The target is a cupin domain-containing protein from Pseudomonadota, possibly a single domain of it.

Target sequence: MAIPHTHPGQPVDIAAAVAAGALSATALFKSRDLEVIRLLIPAGKGLPPHRVPGEITVQCVSGQIEIGLDGESAQLAPGQLLYLTGDAMHSVLAITDACALVTIALQAPSTVL

Starting antibody Fv, with heavy (HC) and light (LC) chains each numbered sequentially: VH: QVQLVQSGAELKKPGSSVKVSCKASGYTFTDYSMNWVKQAPGQGLEWIGRIKTEDGTTHYNQDFKDKATLTVDKSTNTAYMELSSLRSEDTAVYYCARFLVYFLADWGQGTLVTVSS VL: DIQMTQSPSTLSASVGDRVTITCKASENIYSYLSWYQQKPGKAPKLLIYGASYLHTGVPSRFSGSGSGTDFTLTISSLQPDDFATYYCGQDRRGNFTFGQGTKVEVK

Predicted complex (target, then binder):
């Protein structure tokens, strides 16, 4: 697992093999406004229902992922992405060994005019 | 703190209808579906259906699709369940419950509906 | 619909006992399982979600395990407050179903 974050202008490899055992979450970088996390998820594993204040995207890089939403689910295949508004409750489940890229907006919206 | 407050007990005659309310507070009402659950006297829990509070889309247990009608009023943060053509087997406590993705996190206190001739 | 079968239907136990309740799904529900406690005259109360996550405020003597089709609720040391009926519930495919319940009563 790479510990050092990437830097502005420096590419980082996203795809990686899913190791046997536990889910792995690696922050690829965290700036003032964004955090980007790579999830490596063994089949049958995932994240329980949770929410974050900011908007997020979940992009499927490899494998098959199911995102649980309010009584519904959305399946993501490689090349597909969805986004969620701030504070939206969701869960993540890997149907097969999967790699996902999660982008989190860290800054709350500023004052409305 | 999440609260779901249901309307009071109802005593009804066979063939009539009843509308039970569930007023929500302590969370953003439109973020979560509202579910309804039946518990007949001495019996277990039976899911009736759910309604997406944002747009009113419903999903019913097949056994209840001709019995129950679910609605919401977003302006008052209130969900409703109407039961039609009441029969004695409709006698039960009815619960509303807030849906968190795949489980029922917060429950109303229940509304007893009694149907007697 | 996915059927949920609990066992046992009734369980007699004493304070301090380790209590185990099982729930079996008729098809794979991964970890989309929740456990509820209900006392007479009261609404059900969520104990566990995602098969094993303890809901806020639930005592740590409660635990859940399992995935796929076989799930277990365990009370490590039964307390007087734990005599109640327990239900499992699932919503893998959008049709929520409950187990028939397990009544835990005084031996």

All structures and binding outcomes here were computed, not measured.

## Round 1: HC 33, LC 92 and LC 94

Arginine in place of HC Ser33, lysine in place of LC Arg92 and histidine in place of LC Gly94 were together computed to be unfavorable. Neither this variant nor the starting design had a reliable pose, so contacts could not explain why.

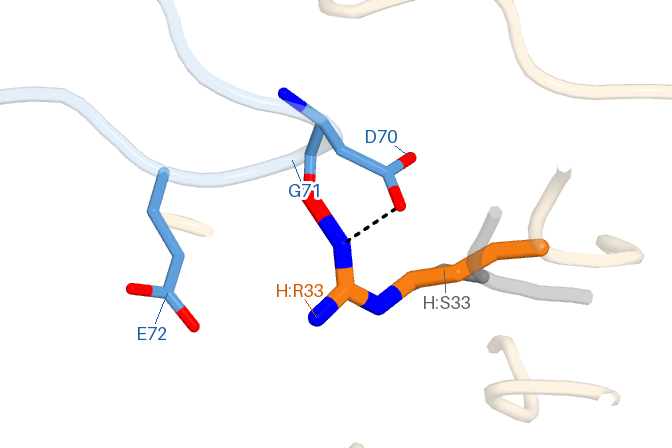
Arginine in place of HC Ser33, with the old side chain gray, the new one orange and target Asp70, Gly71 and Glu72 blue. Throughout, dashed lines are the polar contacts of just the one model drawn; the text counts only contacts that most of the models share.

## Round 2: HC 52

Leucine in place of HC Lys52 was expected to reduce affinity. It removed a positive charge from CDR-H2, but the binding position remained too uncertain to interpret.

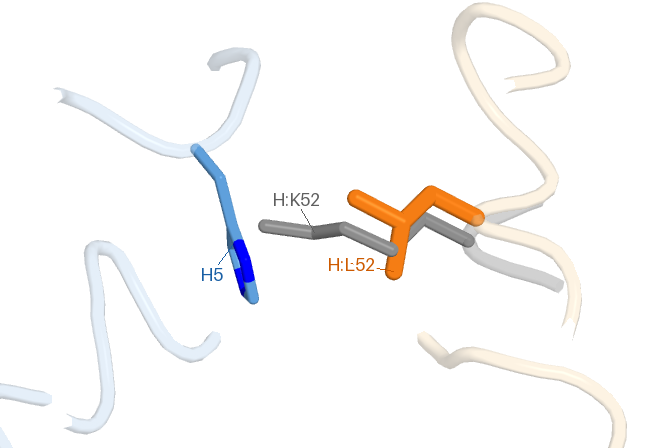
Leucine in place of HC Lys52, with target His5 and the old binder overlaid on the new pose.

## Round 3: HC 33, HC 99 and LC 92

With glycine in place of HC Ser33, arginine in place of HC Phe99 and asparagine in place of LC Arg92, predicted binding was reduced. Again no dependable pose emerged, and the starting design was kept.

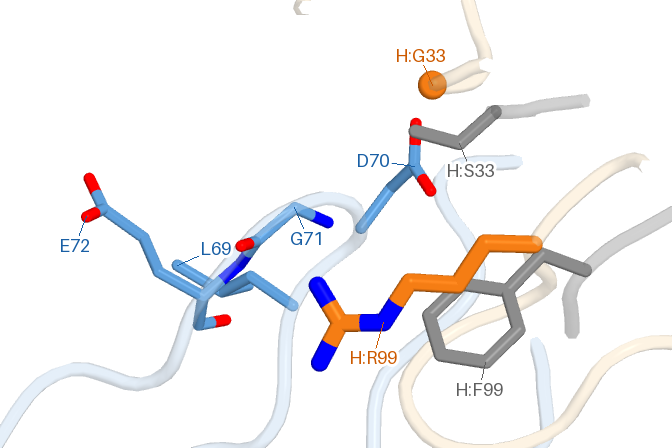
The HC Gly33 and Arg99 replacements, with target Leu69 through Glu72.

## Round 4: HC 54

Lysine in place of HC Glu54 was expected to enhance affinity greatly, and this became the best design so far. The antibody now had a defined pose, although Lys54 made no lasting target contact. The charge reversal in CDR-H2 may have eased the approach to the target's acidic Asp70 and Glu72, but no direct interaction accounted for the gain.

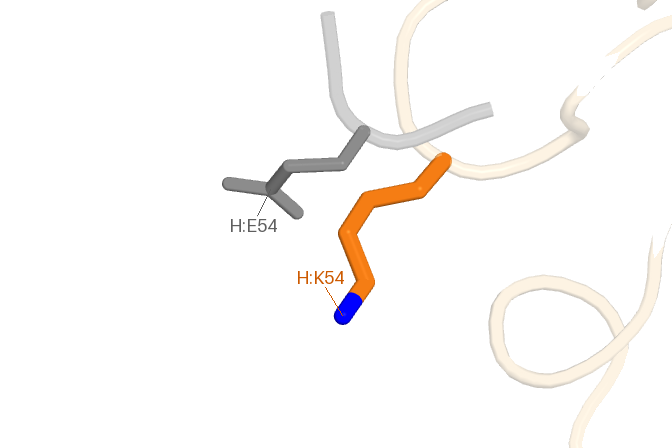
Lysine in place of HC Glu54, with no target residue close enough to draw.

## Round 5: HC 32, HC 101 and LC 53

Phenylalanine in place of HC Tyr32, tyrosine in place of HC Val101 and histidine in place of LC Tyr53 were computed to be highly unfavorable. The pose became unreliable. HC Tyr32 had hydrogen-bonded to target Arg51 and rested against Met89, while LC Tyr53 had covered target Pro48. HC Val101 had nestled among target Pro49, Gly68, Leu69 and Met89. A missing hydroxyl or a crowded valine site could each have contributed.

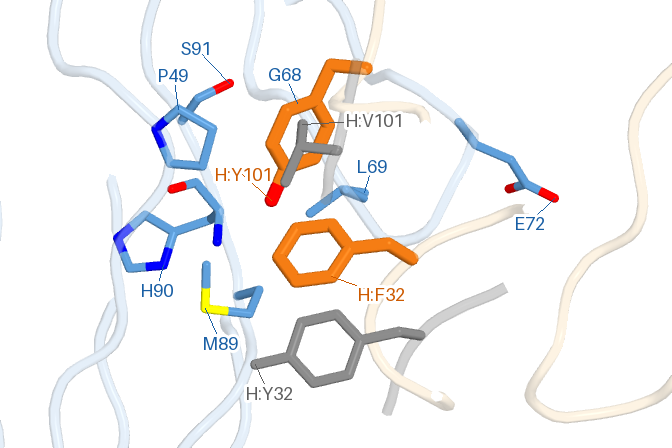
The HC Phe32 and Tyr101 replacements, with target residues including Pro49, Leu69 and Met89.

## Round 6: HC 32, HC 99 and LC 92

The variant with tryptophan in place of HC Tyr32, histidine in place of HC Phe99 and tyrosine in place of LC Arg92 was expected to be a much weaker binder. No clear pose survived. The original residues had supplied, respectively, the hydrogen bond to target Arg51, packing on target Gly71 and a salt bridge to target Glu66. Their separate effects could not be untangled.

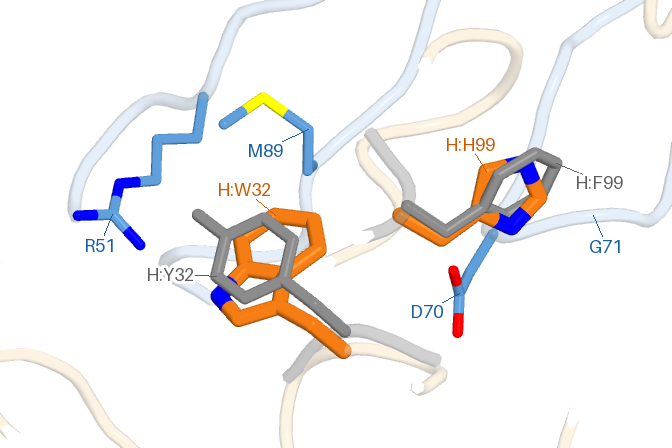
The HC Trp32 and His99 replacements, with target Arg51, Asp70, Gly71 and Met89.

## Round 7: LC 53

Predicted binding was reduced by threonine in place of LC Tyr53. This CDR-L2 tyrosine had lain against target Pro48, whereas threonine held no steady contact, and HC Leu100 also lost its packing on target Pro49. Aromatic rings pair well with proline, and threonine was probably too short to substitute.

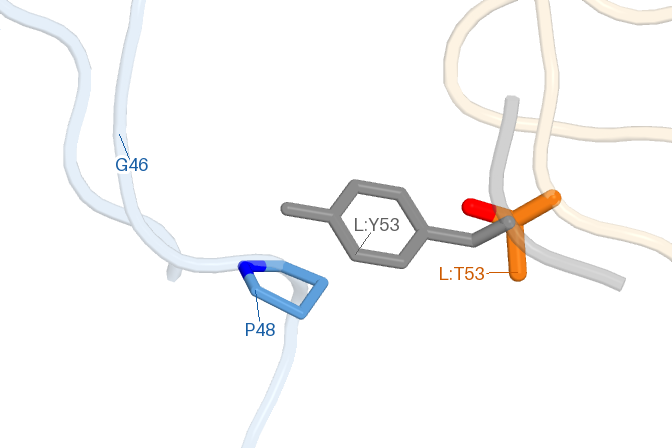
Threonine in place of LC Tyr53, with target Gly46 and Pro48.

## Round 8: HC 31

Valine in place of HC Asp31 was computed to be unfavorable. The CDR-H1 aspartate had formed a salt bridge with target Arg51, while valine only grazed target Asp70 and Asp87. HC Leu100 again left target Pro49. A nonpolar side chain apparently offered little among these charged neighbors.

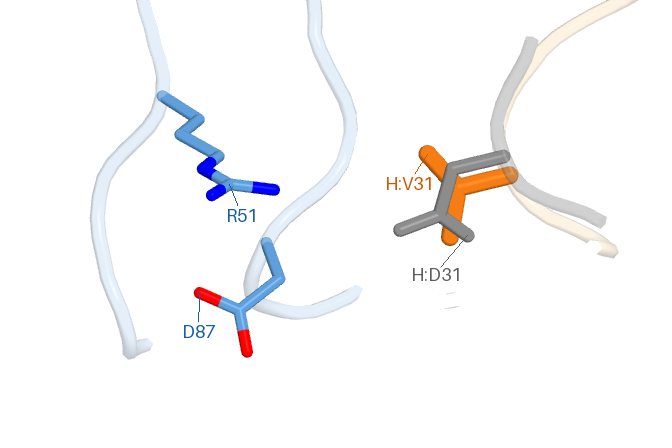
Valine in place of HC Asp31, with target Arg51 and Asp87.

## Round 9: HC 101

Leucine in place of HC Val101 was expected to reduce affinity sharply. Valine's snug packing at the center of the interface gave way to an uncertain pose. Leucine is also hydrophobic, but is one carbon larger and branches farther out, suggesting that this CDR-H3 position had strict shape requirements.

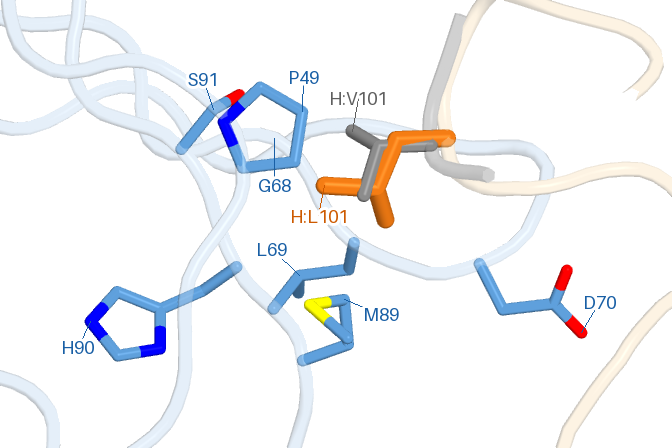
Leucine in place of HC Val101, with target residues including Pro49, Gly68, Leu69 and Met89.

## Round 10: HC 99

With leucine in place of HC Phe99, predicted binding was improved, and the replacement joined Lys54 in the best design so far. Phenylalanine had pressed on target Gly71, while leucine merely brushed Asp70 and Gly71. HC Arg50 gained a hydrogen bond to the target's Gly71 backbone, and HC Lys52 gained one to the Asp70 backbone, plus packing there.

The smaller side chain may have let this target loop settle against CDR-H2. That apparently outweighed the packing lost by HC Leu100 on target Pro49 and Met89, and by LC Tyr49 on target Pro48.

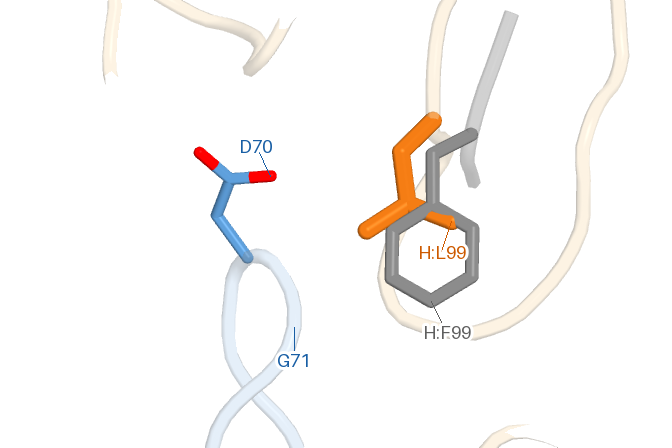
Leucine in place of HC Phe99, with target Asp70 and Gly71.

## Round 11: HC 53, LC 91 and LC 94

Proline in place of HC Thr53, leucine in place of LC Asp91 and lysine in place of LC Gly94 were together expected to enhance affinity. All three were carried forward. The contacts did not explain the gain: HC 53 and LC 94 had no persistent target contact before or after, LC 91 still only skimmed target Gly71, and HC Lys52 stopped packing on target Asp70. A stiffer CDR-H2 or a more positive CDR-L3 might have helped, but no replacement was tested alone.

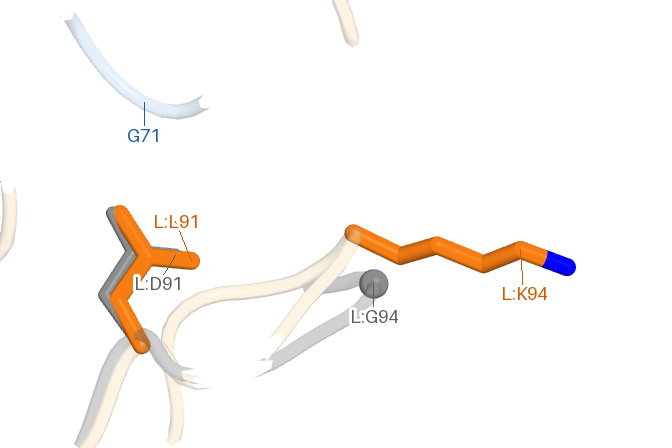
The LC Leu91 and Lys94 replacements, with target Gly71.

## Round 12: HC 101

Serine in place of HC Val101 was expected to give a far weaker binder. Serine kept the backbone-to-backbone hydrogen bond with target Gly71 and the contact with Pro49, but lost valine's packing on target Gly68, Leu69, Met89 and His90. Taken with the leucine result, this suggested a site that needed filling with nonpolar atoms yet had little room to spare.

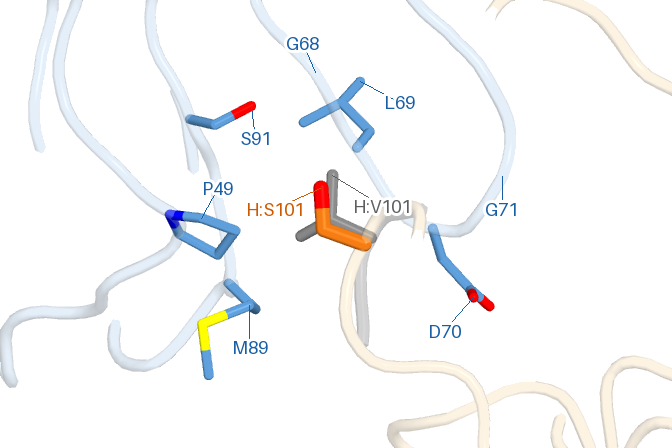
Serine in place of HC Val101, with target residues including Pro49, Leu69, Gly71 and Met89.

## Round 13: HC 103

Glycine in place of HC Phe103 was computed to be strongly unfavorable. The ring had packed against target Pro49, and without it the pose was no longer dependable. Glycine may also have loosened CDR-H3, the loop that presents Val101.

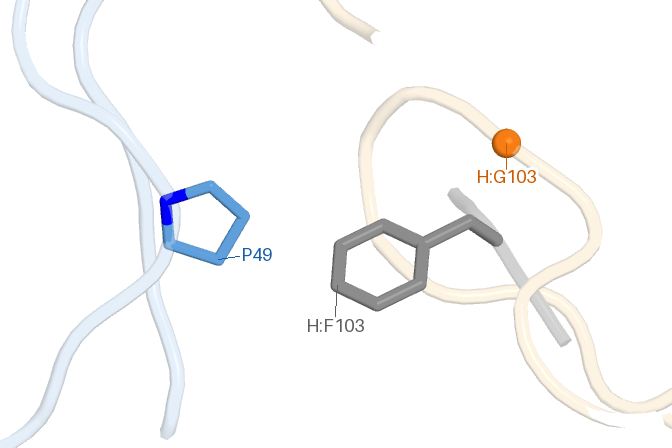
Glycine in place of HC Phe103, with target Pro49.

## Round 14: HC 33, HC 99 and LC 53

Predicted binding was reduced with valine in place of HC Ser33, phenylalanine in place of HC Leu99 and serine in place of LC Tyr53. HC Ser33 had held target Asp70 through side-chain and backbone hydrogen bonds, whereas valine leaned on target Gly71. LC Ser53 hardly reached target Pro48.

The pose shifted, bringing HC Phe99, Tyr32 and Val101 against target Asp70, which also gained a hydrogen bond from the Val101 backbone. HC Arg50 and Val101 lost their hydrogen bonds to target Gly71, and HC Tyr102 left target Pro49. The new arrangement seemingly could not make up for those losses.

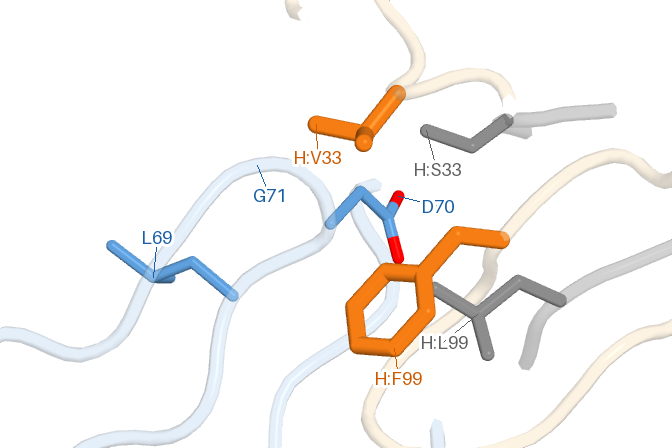
The HC Val33 and Phe99 replacements, with target Leu69, Asp70 and Gly71.

## Round 15: HC 99, HC 101 and LC 53

Asparagine in place of HC Leu99, phenylalanine in place of HC Val101 and valine in place of LC Tyr53 were expected to reduce affinity greatly. No trustworthy pose remained. Crowding at HC 101 would fit the leucine result, although losing the ring on target Pro48 or the leucine beside target Gly71 could also have mattered.

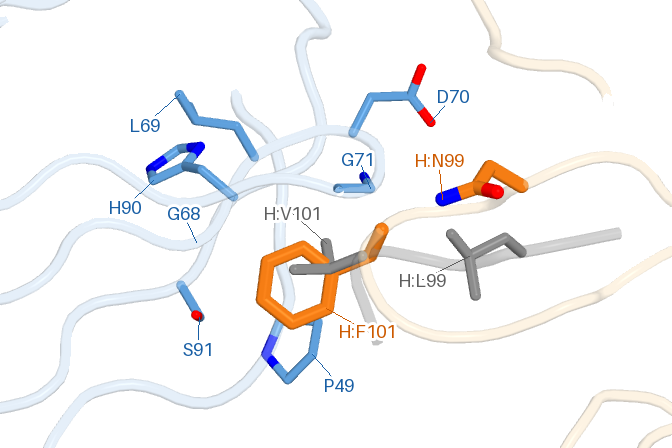
The HC Asn99 and Phe101 replacements, with target residues including Pro49, Leu69, Asp70 and Gly71.

## Round 16: HC 31, HC 103 and LC 32

Tyrosine in place of HC Asp31, serine in place of HC Phe103 and phenylalanine in place of LC Tyr32 were computed to be very unfavorable. HC Asp31 by now only grazed target Asp70, as did its replacement. HC Ser103 lost the packing on target Pro49, echoing the glycine variant. LC Phe32 kept target Leu93 but, lacking a hydroxyl, lost the hydrogen bond to Glu66 along with its packing there. HC Val101 also slipped off target Leu69. Several losses probably added up.

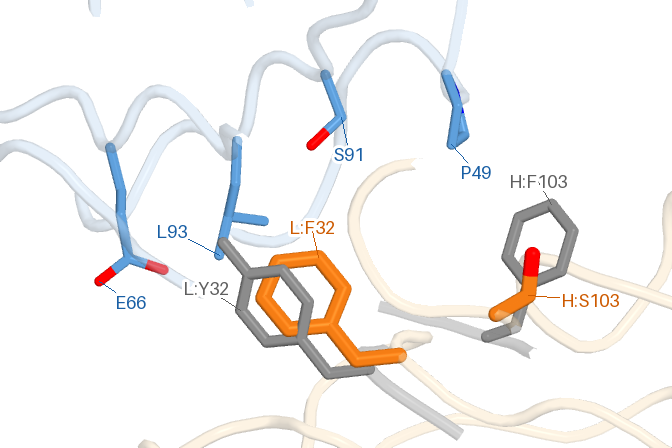
The HC Ser103 and LC Phe32 replacements, with target Pro49, Glu66, Ser91 and Leu93.

## Round 17: LC 30, LC 31 and LC 92

A weaker binder was expected from aspartate in place of LC Tyr30, valine in place of LC Ser31 and lysine in place of LC Arg92. Tyr30 had covered target Leu93 and Ile95, while aspartate kept only Leu93 and put a negative charge near target Glu66. LC 31 made only slight contact with target Leu93 either way. LC Lys92, though still positive, did not keep arginine's salt bridge to target Glu66. Poorer charge pairing and reduced packing were both plausible causes.

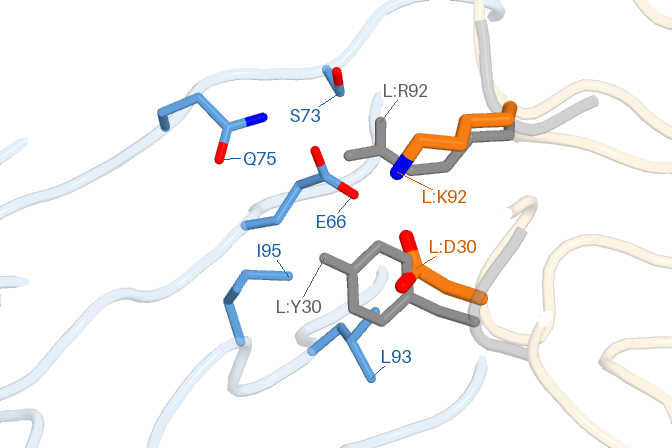
The LC Asp30 and Lys92 replacements, with target residues including Glu66, Leu93 and Ile95.

## What this target wants

The best design overall came from round 11, carrying HC Pro53, Lys54 and Leu99 with LC Leu91 and Lys94. It had a confidently modelled interface and was expected to be a much stronger binder than the start.

Final sequence: VH: QVQLVQSGAELKKPGSSVKVSCKASGYTFTDYSMNWVKQAPGQGLEWIGRIKPKDGTTHYNQDFKDKATLTVDKSTNTAYMELSSLRSEDTAVYYCARLLVYFLADWGQGTLVTVSS VL: DIQMTQSPSTLSASVGDRVTITCKASENIYSYLSWYQQKPGKAPKLLIYGASYLHTGVPSRFSGSGSGTDFTLTISSLQPDDFATYYCGQLRRKNFTFGQGTKVEVK

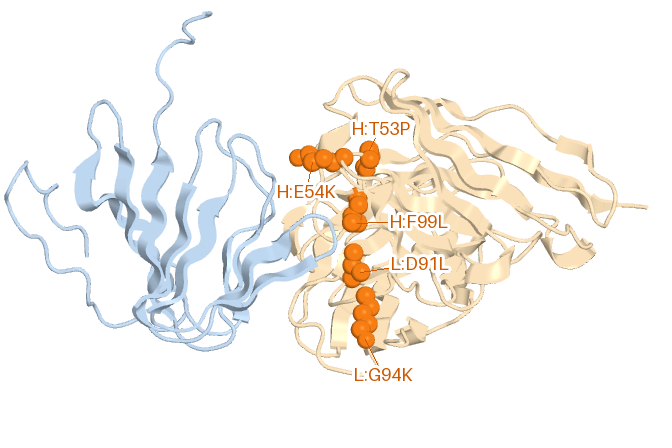
The final complex, with the target pale blue, the binder pale orange and side chains that differ from the start as orange spheres.

The predictions favored a compact, nonpolar valine at HC 101, packed among target Pro49, Gly68, Leu69, Met89 and His90, with HC Leu100 also on Met89. They favored aromatic cover for the target's prolines: LC Tyr53 on Pro48, and HC Phe103 on Pro49 alongside HC Tyr102 and LC Tyr49.

Polar partners surrounded this core, though their individual contributions were less certain. HC Ser33, Arg50 and Lys52 engaged target Asp70, Gly71 and Glu72, respectively, and HC Tyr32 hydrogen-bonded to target Arg51. LC Tyr32 and Arg92 held target Glu66, while LC Tyr30 covered target Leu93 and Ile95. Away from close contact, lysine was preferred to glutamate at HC 54, and leucine to phenylalanine at HC 99.

The predictions argued against resizing HC Val101, stripping the rings from HC Phe103 or LC Tyr53, and putting valine at HC 31. More tentatively, they discouraged removing the partners of target Glu66 or placing a negative charge beside it.